Scientist: The target is a prephenate dehydratase from an unclassified Prevotella, possibly just one domain. Its sequence is MCDPWNADSLRDLHQVDKASLVFAVPHEEGQLSQILSIFSFYKINLTKIQSLPIIGREWEYLFYVDVTYNDYIRYRQSIDAVRPLTKALKILGEYVAKN

The starting nanobody is QVKLEESGGGLVQAGGSLRLSCAASGSTSNIVYIGWFRQAPGKEREFVADIVPFLGLIYYADSVKGRFTIYRDNYKNTVYLQMNSLKPEDTAVYYCNAGLLNSNTIYWGQGTQVTVSS

Predicted structure:
């Protein structure tokens, strides 16, 4: 749970270590596996993954993932490495996870 | 919880146009996609179009491609289906649906009737 809904805005701006992402992947063998391998290579920890098939089009899946990371630059590099494997990717938000 | 309300259906002559609206209310920040389906009497429900607003991805069934356009309102969680060059075979009840983050439930509207007369 993102417990500190609180007003510590300087910490929130400079200390993010969690993100929520959405991306679309062609329904082809190995596509998701490749993406997960890239996150693993960059030391990105997936804390949640949810697939969402779009009713009526079975050749494409949406994935919602929550990730945590220790190095913001490495995390952004992982996004850059993953994006070409997706039809589209968006960072929904970057947060501070409560310890 | 999300509620979906369709509107804009009605009677139109072949070759005419209608615009359907799907207005979402409730916990709408979790909506991932909104789509349109239709069901004619005696037929199974048929996919028409969908949109993934966050990603800008749009898809159309072959039967409506080039005639129908799906798009969203810039200011709220409303999706439109512009239907041009309507044919009698487009006659159906049109339903919108929505998929949500963190839910296995697909939400459906109540439907709006479109009747295309020859």
């Amino acid at each position: 749970m993102c417990d500190p809904w609180n007003a510590d805005s300087l910490r929130d701006l400079h200390q993010v270590d969690k993100a929520s992402l959405v991306f679309a992947v062609p329904h082809e063998e190995g596509q998701l596996s490749q993406i997960l391998s890239i996150f693993s290579f960059y030391k990105i920890n997936l804390t949640k993954i949810q697939s969402l098939p779009i009713i009526g089009r079975e050749w494409e899946y949406l994935f919602y993932v929550d990730v945590t990371y220790n190095d913001y630059i490495r995390y952004r590099q992982s996004i850059d490495a993953v994006r070409p494997l997706t039809k589209a990717l968006k960072i929904l938000g970057e947060y501070v996870a409560k310890n | 919880q999300v509620k979906l309300e369709e509107s804009g259906g009605g009677l139109v002559q072949a070759g005419g146009s209608l615009r359907l609206s799907c207005a979402a209310s409730g916990s709408t920040s979790n909506i991932v996609y909104i789509g349109w389906f239709r069901q004619a009497p005696g037929k199974e429900r048929e996919f028409v179009a969908d949109i993934v607003p966050f990603l800008g991805l749009i898809y159309y069934a072959d039967s409506v491609k080039g005639r129908f356009t799906i798009y969203r309102d810039n200011y709220k969680n409303t999706v439109y289906l512009q239907m041009n060059s309507l044919k009698p075979e487009d006659t159906a009840v049109y339903y919108c649906n929505a998929g949500l983050l963190n839910s296995n439930t697909i939400y459906w509207g109540q439907g709006t009737q479109v009747t295309v007369s020859s």

Numbering runs sequentially along each chain. Where is the site?

Colleague: On several strands and an adjoining loop, with both hydrophobic and charged side chains. All structures and binding effects here come from computation, not measurement.

Scientist: Each design changes the nanobody and is compared with the parent, the best so far. Does tyrosine 59 to serine in CDR2, with serine 103 to leucine in CDR3, bind less or more avidly?

Colleague: About equally, by prediction, so the parent stays. Tyr59 rests against target Arg57 and Trp59, while Ser103 hardly engages. The new design has no reliable pose to interpret.

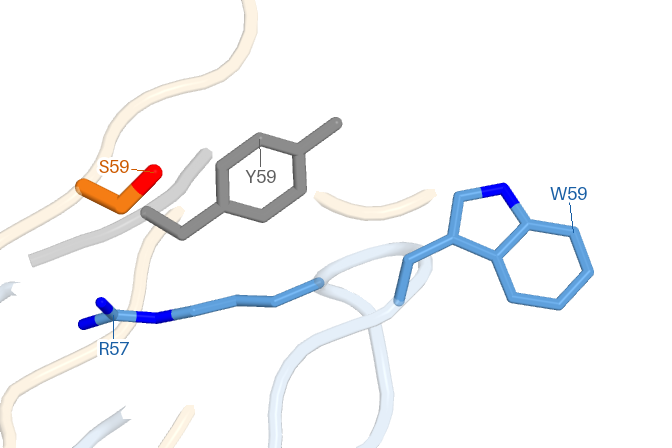
Tyrosine 59 to serine near target Arg57 and Trp59, with the old side chain gray, the new orange and target residues blue. These views use one predicted model apiece and draw its polar contacts as dashes; a bond that most other predictions lack is treated as absent in the text.

Scientist: Is binding gained or reduced with tyrosine 33 to asparagine in CDR1 and phenylalanine 54 to aspartate in CDR2?

Colleague: Gained, in the prediction, and both carry forward. Position 33 moves from target Leu52 and Ile54 to Ile55. Position 54 trades packing on target Leu92 for a hydrogen bond to Tyr64, whose hydroxyl suits a carboxylate. Binder Asp50 loses its salt bridge to target Arg57. Neither change can take sole credit.

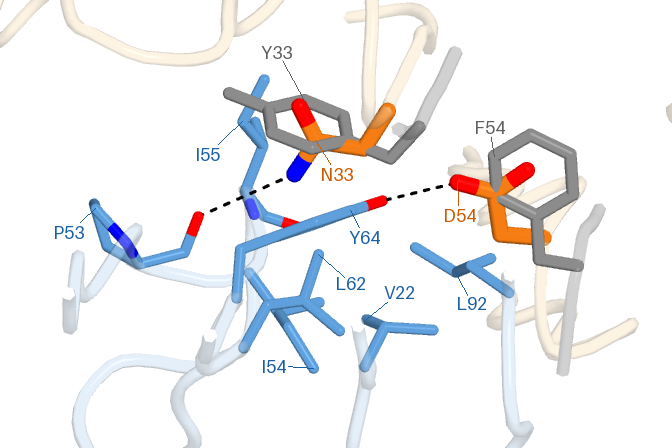
Tyrosine 33 to asparagine and phenylalanine 54 to aspartate, with target Ile54, Ile55, Tyr64 and Leu92.

Scientist: Do asparagine 33 to leucine and aspartate 54 to asparagine improve binding, or are they a liability?

Colleague: A predicted liability. Leu33 shifts from target Ile55 to Ile54, and Asn54 loses the bond to target Tyr64, perhaps because an amide is a weaker acceptor.

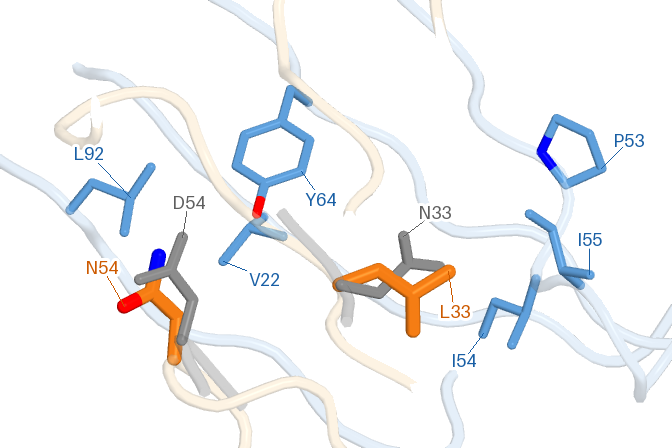
Asparagine 33 to leucine and aspartate 54 to asparagine, with target Ile54, Ile55 and Tyr64.

Scientist: If built, would valine 52 to isoleucine in CDR2, with glycine 99 to leucine in CDR3, beat the parent?

Colleague: Most likely, by prediction, so both are kept. Ile52 retains target Leu62 and adds Ile54. Leu99 reaches target Leu52, where glycine offers no side chain. Extra hydrophobic burial plausibly helps, and binder Asp50 regains its salt bridge.

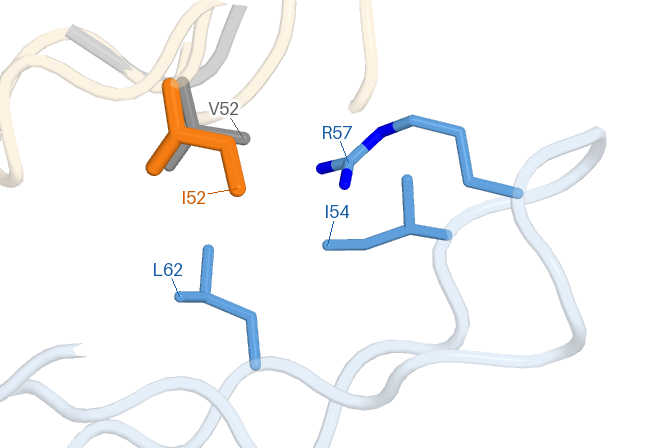
Valine 52 to isoleucine, with target Ile54, Arg57 and Leu62.

Scientist: Does aspartate 54 to asparagine, with asparagine 102 to glycine in CDR3, bind less or more avidly?

Colleague: Far less avidly, the model says. Asn54 keeps target Leu92 but loses the Tyr64 bond. Position 102 only grazes target Gln50 either way, though binder Leu101 loses its backbone bond there.

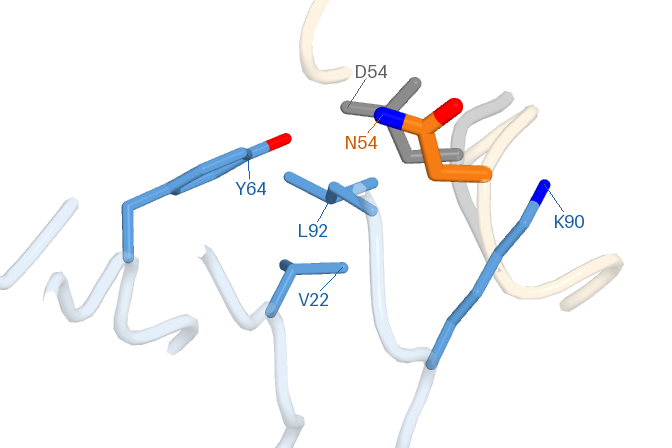
Aspartate 54 to asparagine, with target Tyr64 and Leu92.

Scientist: Is binding gained or reduced with aspartate 54 to methionine and, in CDR3, asparagine 104 to serine?

Colleague: Greatly reduced, as computed. In the parent, these residues hydrogen-bond to target Tyr64 and Gln50, respectively. Methionine cannot mimic a carboxylate, but without a dependable pose the cause is uncertain.

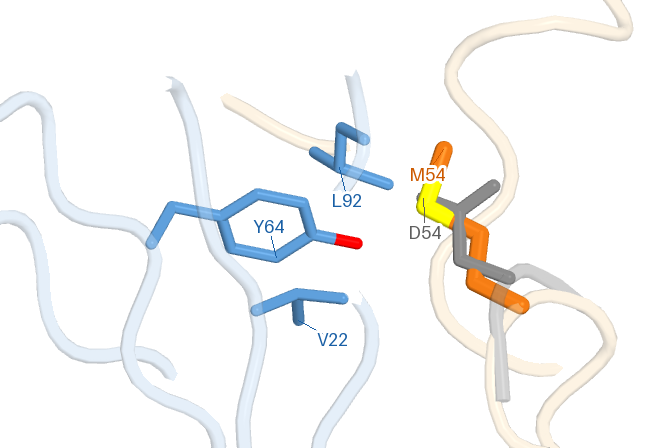
Aspartate 54 to methionine, with target Val22, Tyr64 and Leu92.

Scientist: Do tyrosine 59 to aspartate and serine 103 to tyrosine help or hurt?

Colleague: Neither; they're predicted to be neutral, and the parent stays. Tyr59 lies against target Arg57 and bonds to Glu60, whereas Asp59 just brushes Arg57. Position 103 has no stable contact either way. Both positions seem tolerant.

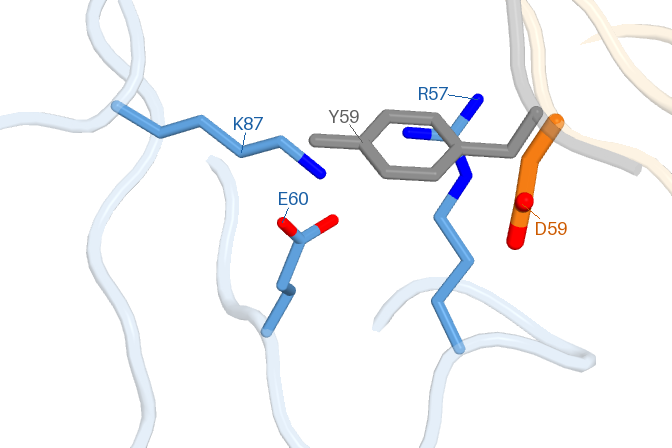
Tyrosine 59 to aspartate, with target Arg57, Glu60 and Lys87.

Scientist: Would valine 32 to leucine, in CDR1, beat the parent?

Colleague: Probably not; it's predicted to fall far short. Val32 nestles against target Leu62 and Tyr64. Leucine gives no trustworthy pose, so I can only infer that its extra length fits poorly.

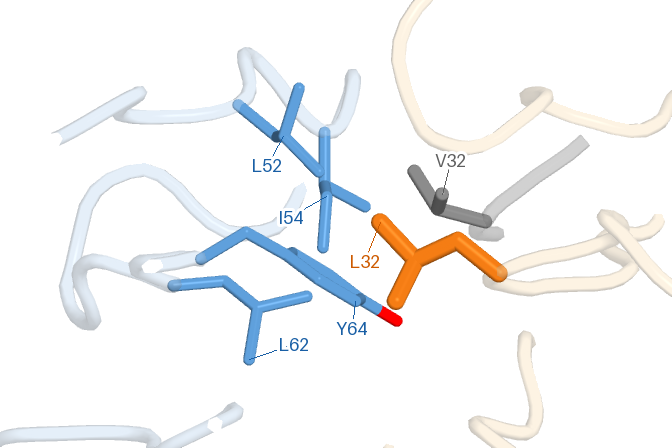
Valine 32 to leucine, with target Leu52, Ile54, Leu62 and Tyr64.

Scientist: Does aspartate 54 to tyrosine, with tyrosine 59 to methionine, bind less or more avidly?

Colleague: Much less avidly, by prediction. Tyr54 touches target Leu92 but loses Tyr64, and Met59 keeps target Arg57 but loses Glu60. Given the earlier tolerance at 59, I suspect position 54.

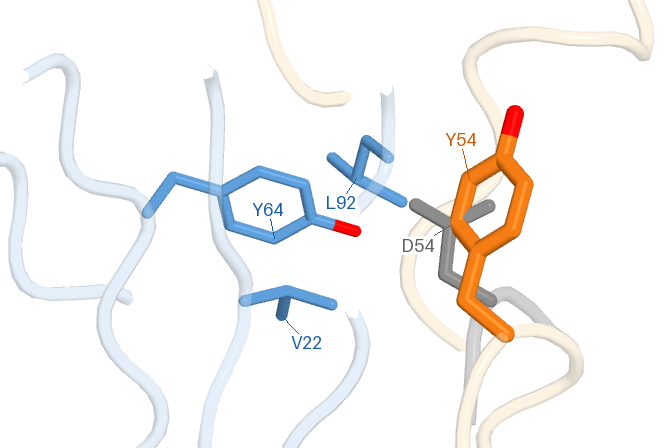
Aspartate 54 to tyrosine, with target Val22, Tyr64 and Leu92.

Scientist: Is binding gained or reduced with aspartate 50 to serine and isoleucine 52 to glutamate, both in CDR2?

Colleague: Sharply reduced in the model. Ser50 swaps the salt bridge with target Arg57 for a bond to the Ile55 backbone. Glu52 loses target Ile54 and sets a charge against Leu62, which may be costly on a hydrophobic surface.

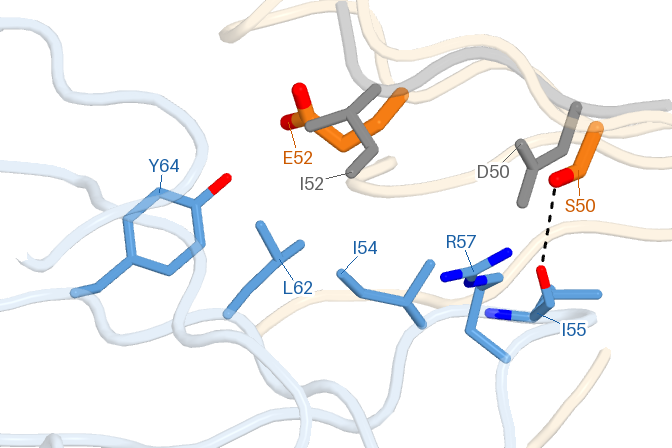
Aspartate 50 to serine and isoleucine 52 to glutamate, with target Ile54, Ile55, Arg57 and Leu62.

Scientist: Are asparagine 33 to alanine and aspartate 54 to phenylalanine an improvement or a liability?

Colleague: A large predicted liability. Ala33 loses a faint contact with target Ile54. Phe54 keeps target Leu92 but cannot supply the Tyr64 bond, again suggesting that packing there is no substitute.

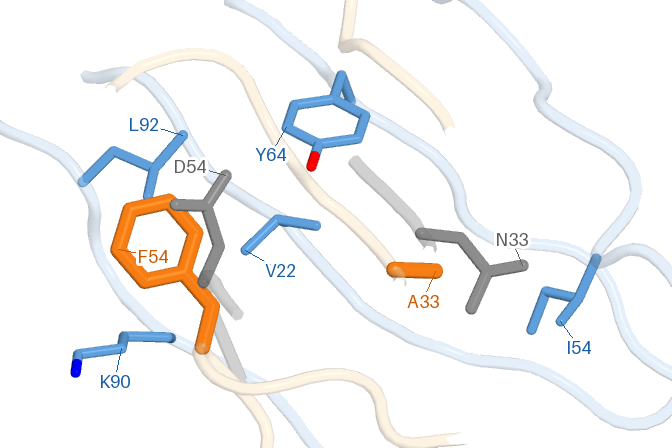
Asparagine 33 to alanine and aspartate 54 to phenylalanine, with target Ile54, Tyr64 and Leu92.

Scientist: Would isoleucine 52 to valine, with asparagine 102 to glycine, beat the parent?

Colleague: Probably not; they're predicted to be even, so the parent stays. Val52 keeps target Leu62 but loses Ile54, and Gly102 bonds to target Gln50 through its backbone. Glycine's acceptability here points toward Asn54 as the trouble in their earlier pairing.

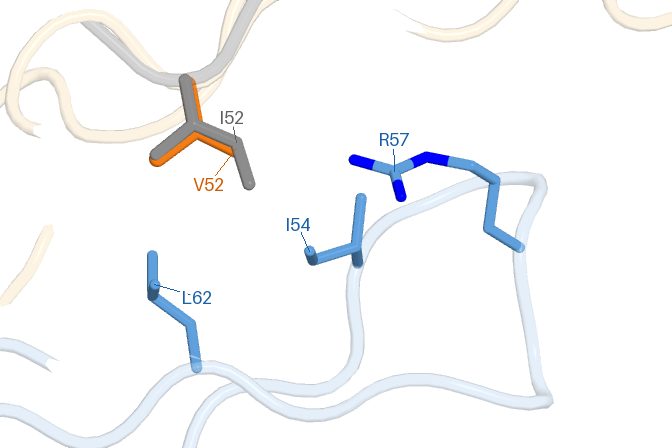
Isoleucine 52 to valine, with target Ile54, Arg57 and Leu62.

Scientist: Does leucine 99 to phenylalanine bind less or more avidly?

Colleague: Less avidly, as modelled. The ring keeps target Leu52 and adds Ile55, but binder Val32 loses target Leu62 and binder Asn104 loses its bond to target Gln50. The bulk may displace its neighbours.

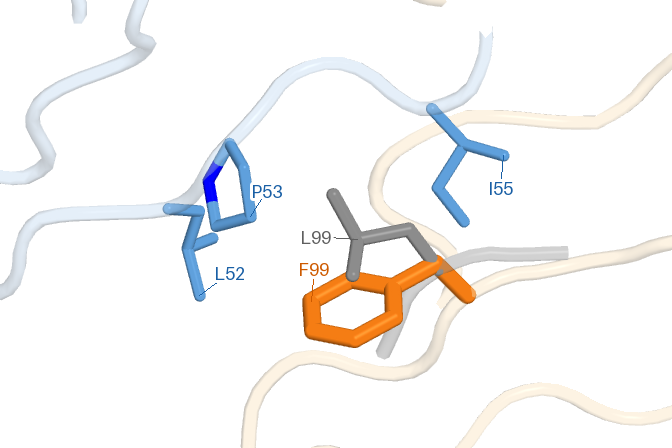
Leucine 99 to phenylalanine, with target Leu52, Pro53 and Ile55.

Scientist: Is binding gained or reduced with aspartate 50 to asparagine?

Colleague: Gained, by a large predicted margin, making this the parent. The salt bridge to target Arg57 goes, but Asn50 sits against target Ile55 and bonds to its backbone. Binder Asn33 now also bonds to the backbone of target Pro53 and Ile55. Amides can donate hydrogen bonds and cost less to bury than charges, so this pair probably grips the loop better.

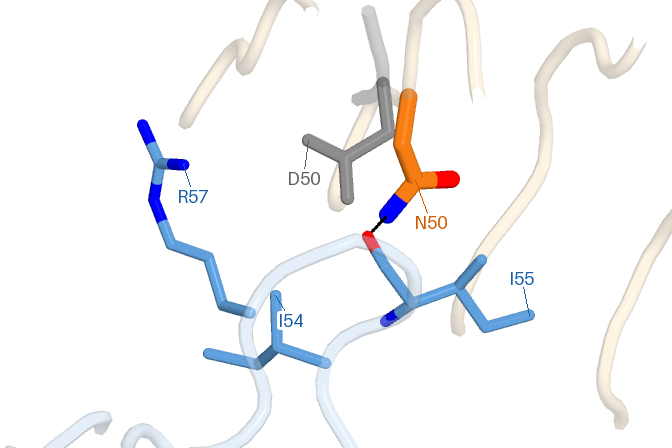
Aspartate 50 to asparagine, with target Ile54, Ile55 and Arg57.

Scientist: Does tyrosine 59 to phenylalanine improve binding, or is it a liability?

Colleague: Neither, by prediction, so tyrosine stays. Both rings contact target Ile54, Arg57 and Lys87. The hydroxyl's bond to Lys87 disappears and seems dispensable.

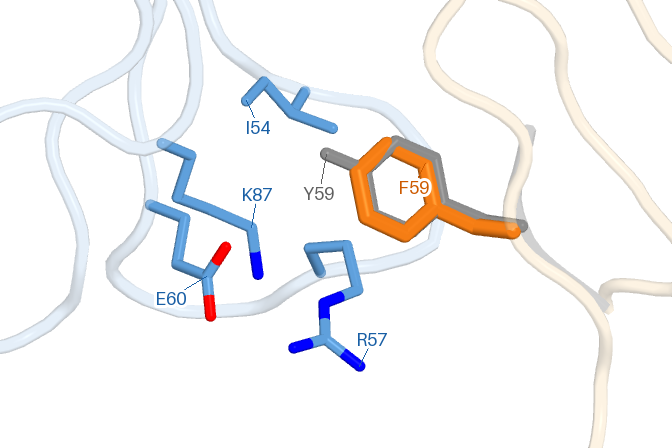
Tyrosine 59 to phenylalanine, with target Ile54, Arg57 and Lys87.

Scientist: Would asparagine 33 to arginine, with asparagine 50 to glycine, beat the parent?

Colleague: Probably not; the prediction falls far short. Arg33 still touches target Ile55, Gly50 makes no lasting contact, and both positions lose their bonds to the loop backbone, a likely cause.

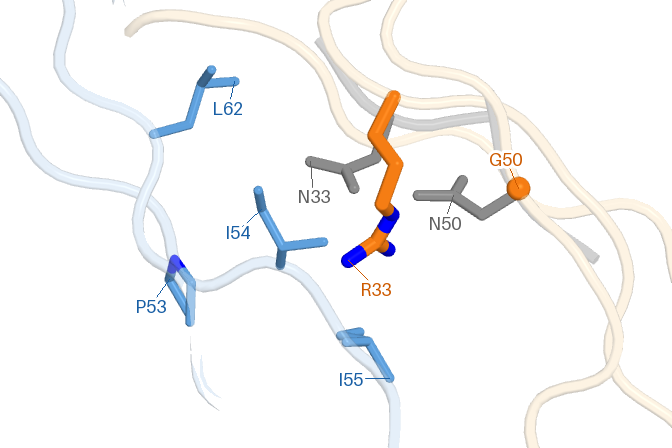
Asparagine 33 to arginine and asparagine 50 to glycine, with target Pro53, Ile54 and Ile55.

Scientist: Does asparagine 97 to aspartate, at the base of CDR3, bind less or more avidly?

Colleague: About equally, as computed, and the parent stays. Either residue only skims target Ile55, perhaps too lightly for charge to matter.

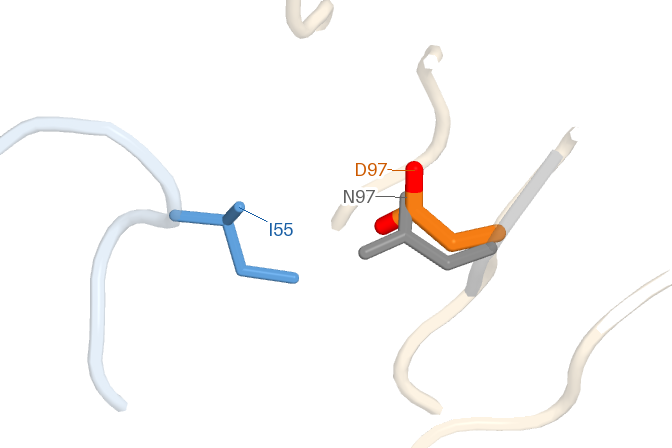
Asparagine 97 to aspartate, with target Ile55.

Scientist: Is binding gained or reduced with asparagine 33 to threonine and serine 103 to threonine?

Colleague: Reduced, the model predicts. Thr33 loses the backbone bonds to target Pro53 and Ile55, possibly for lack of reach. Position 103 gives up only glancing contacts with target Gln50 and Leu52.

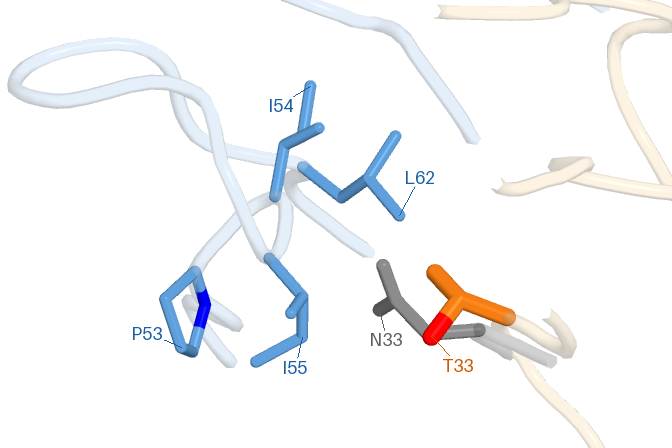
Asparagine 33 to threonine, with target Pro53, Ile55 and Leu62.

Scientist: Is asparagine 33 to leucine, alone, an improvement or a liability?

Colleague: A predicted liability. Leucine lies against target Ile54 and Ile55 but cannot make the backbone bonds, and binder Asn50 loses its packing on Ile55. With similar size retained, the amide appears to be what counts.

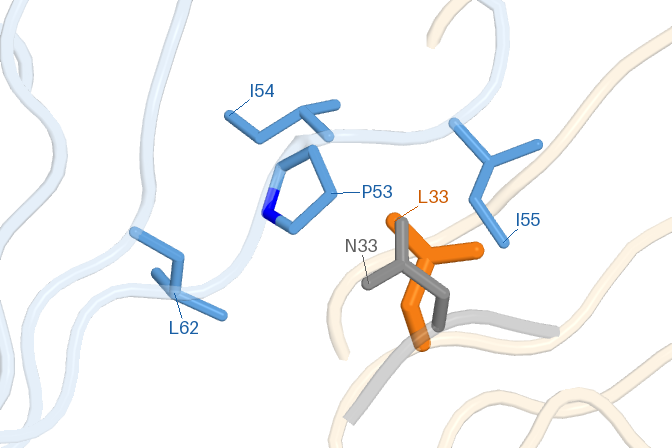
Asparagine 33 to leucine, with target Pro53, Ile54 and Ile55.

Scientist: Which design is best overall?

Colleague: The one carrying Asn33, Asn50, Ile52, Asp54 and Leu99. It has a confidently modelled interface and is predicted to bind far better than the start. Its sequence is QVKLEESGGGLVQAGGSLRLSCAASGSTSNIVNIGWFRQAPGKEREFVANIIPDLGLIYYADSVKGRFTIYRDNYKNTVYLQMNSLKPEDTAVYYCNALLLNSNTIYWGQGTQVTVSS

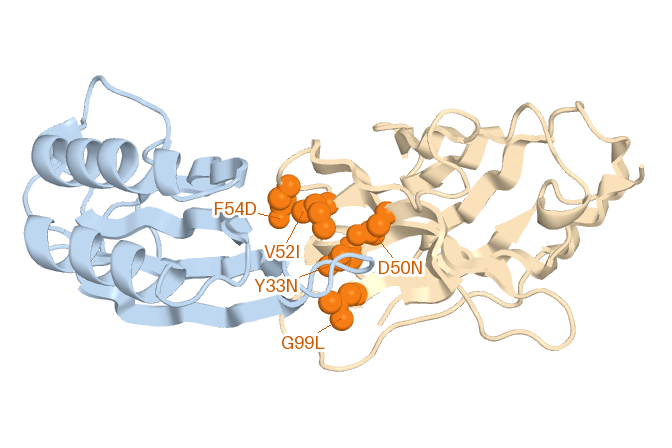
The final complex, with the target pale blue, the binder pale orange and side chains that differ from the start as orange spheres.

Scientist: So what does this target want?

Colleague: The predictions favor asparagines at binder positions 33 and 50, bonding to the target backbone at Pro53 and Ile55, over a salt bridge to Arg57. They favor aspartate at 54, facing target Tyr64, although every replacement comes with a second change.

Around these, they favor modest hydrophobic side chains: valine at 32 against target Leu52 and Tyr64, isoleucine or valine at 52 against target Leu62, and leucine at 99 against target Leu52 and Pro53. Binder Leu55 covers the target patch around Val22, Phe23, Ala88 and Leu89, while framework Phe37 and Phe47 meet the loop, but none of those three is varied. Binder positions 59, 97, 102 and 103 look tolerant.

The predictions argue against extra bulk at 32 or 99, probably against a charge at 52, and against trading the hydrogen bonds at 33, 50 or 54 for packing alone.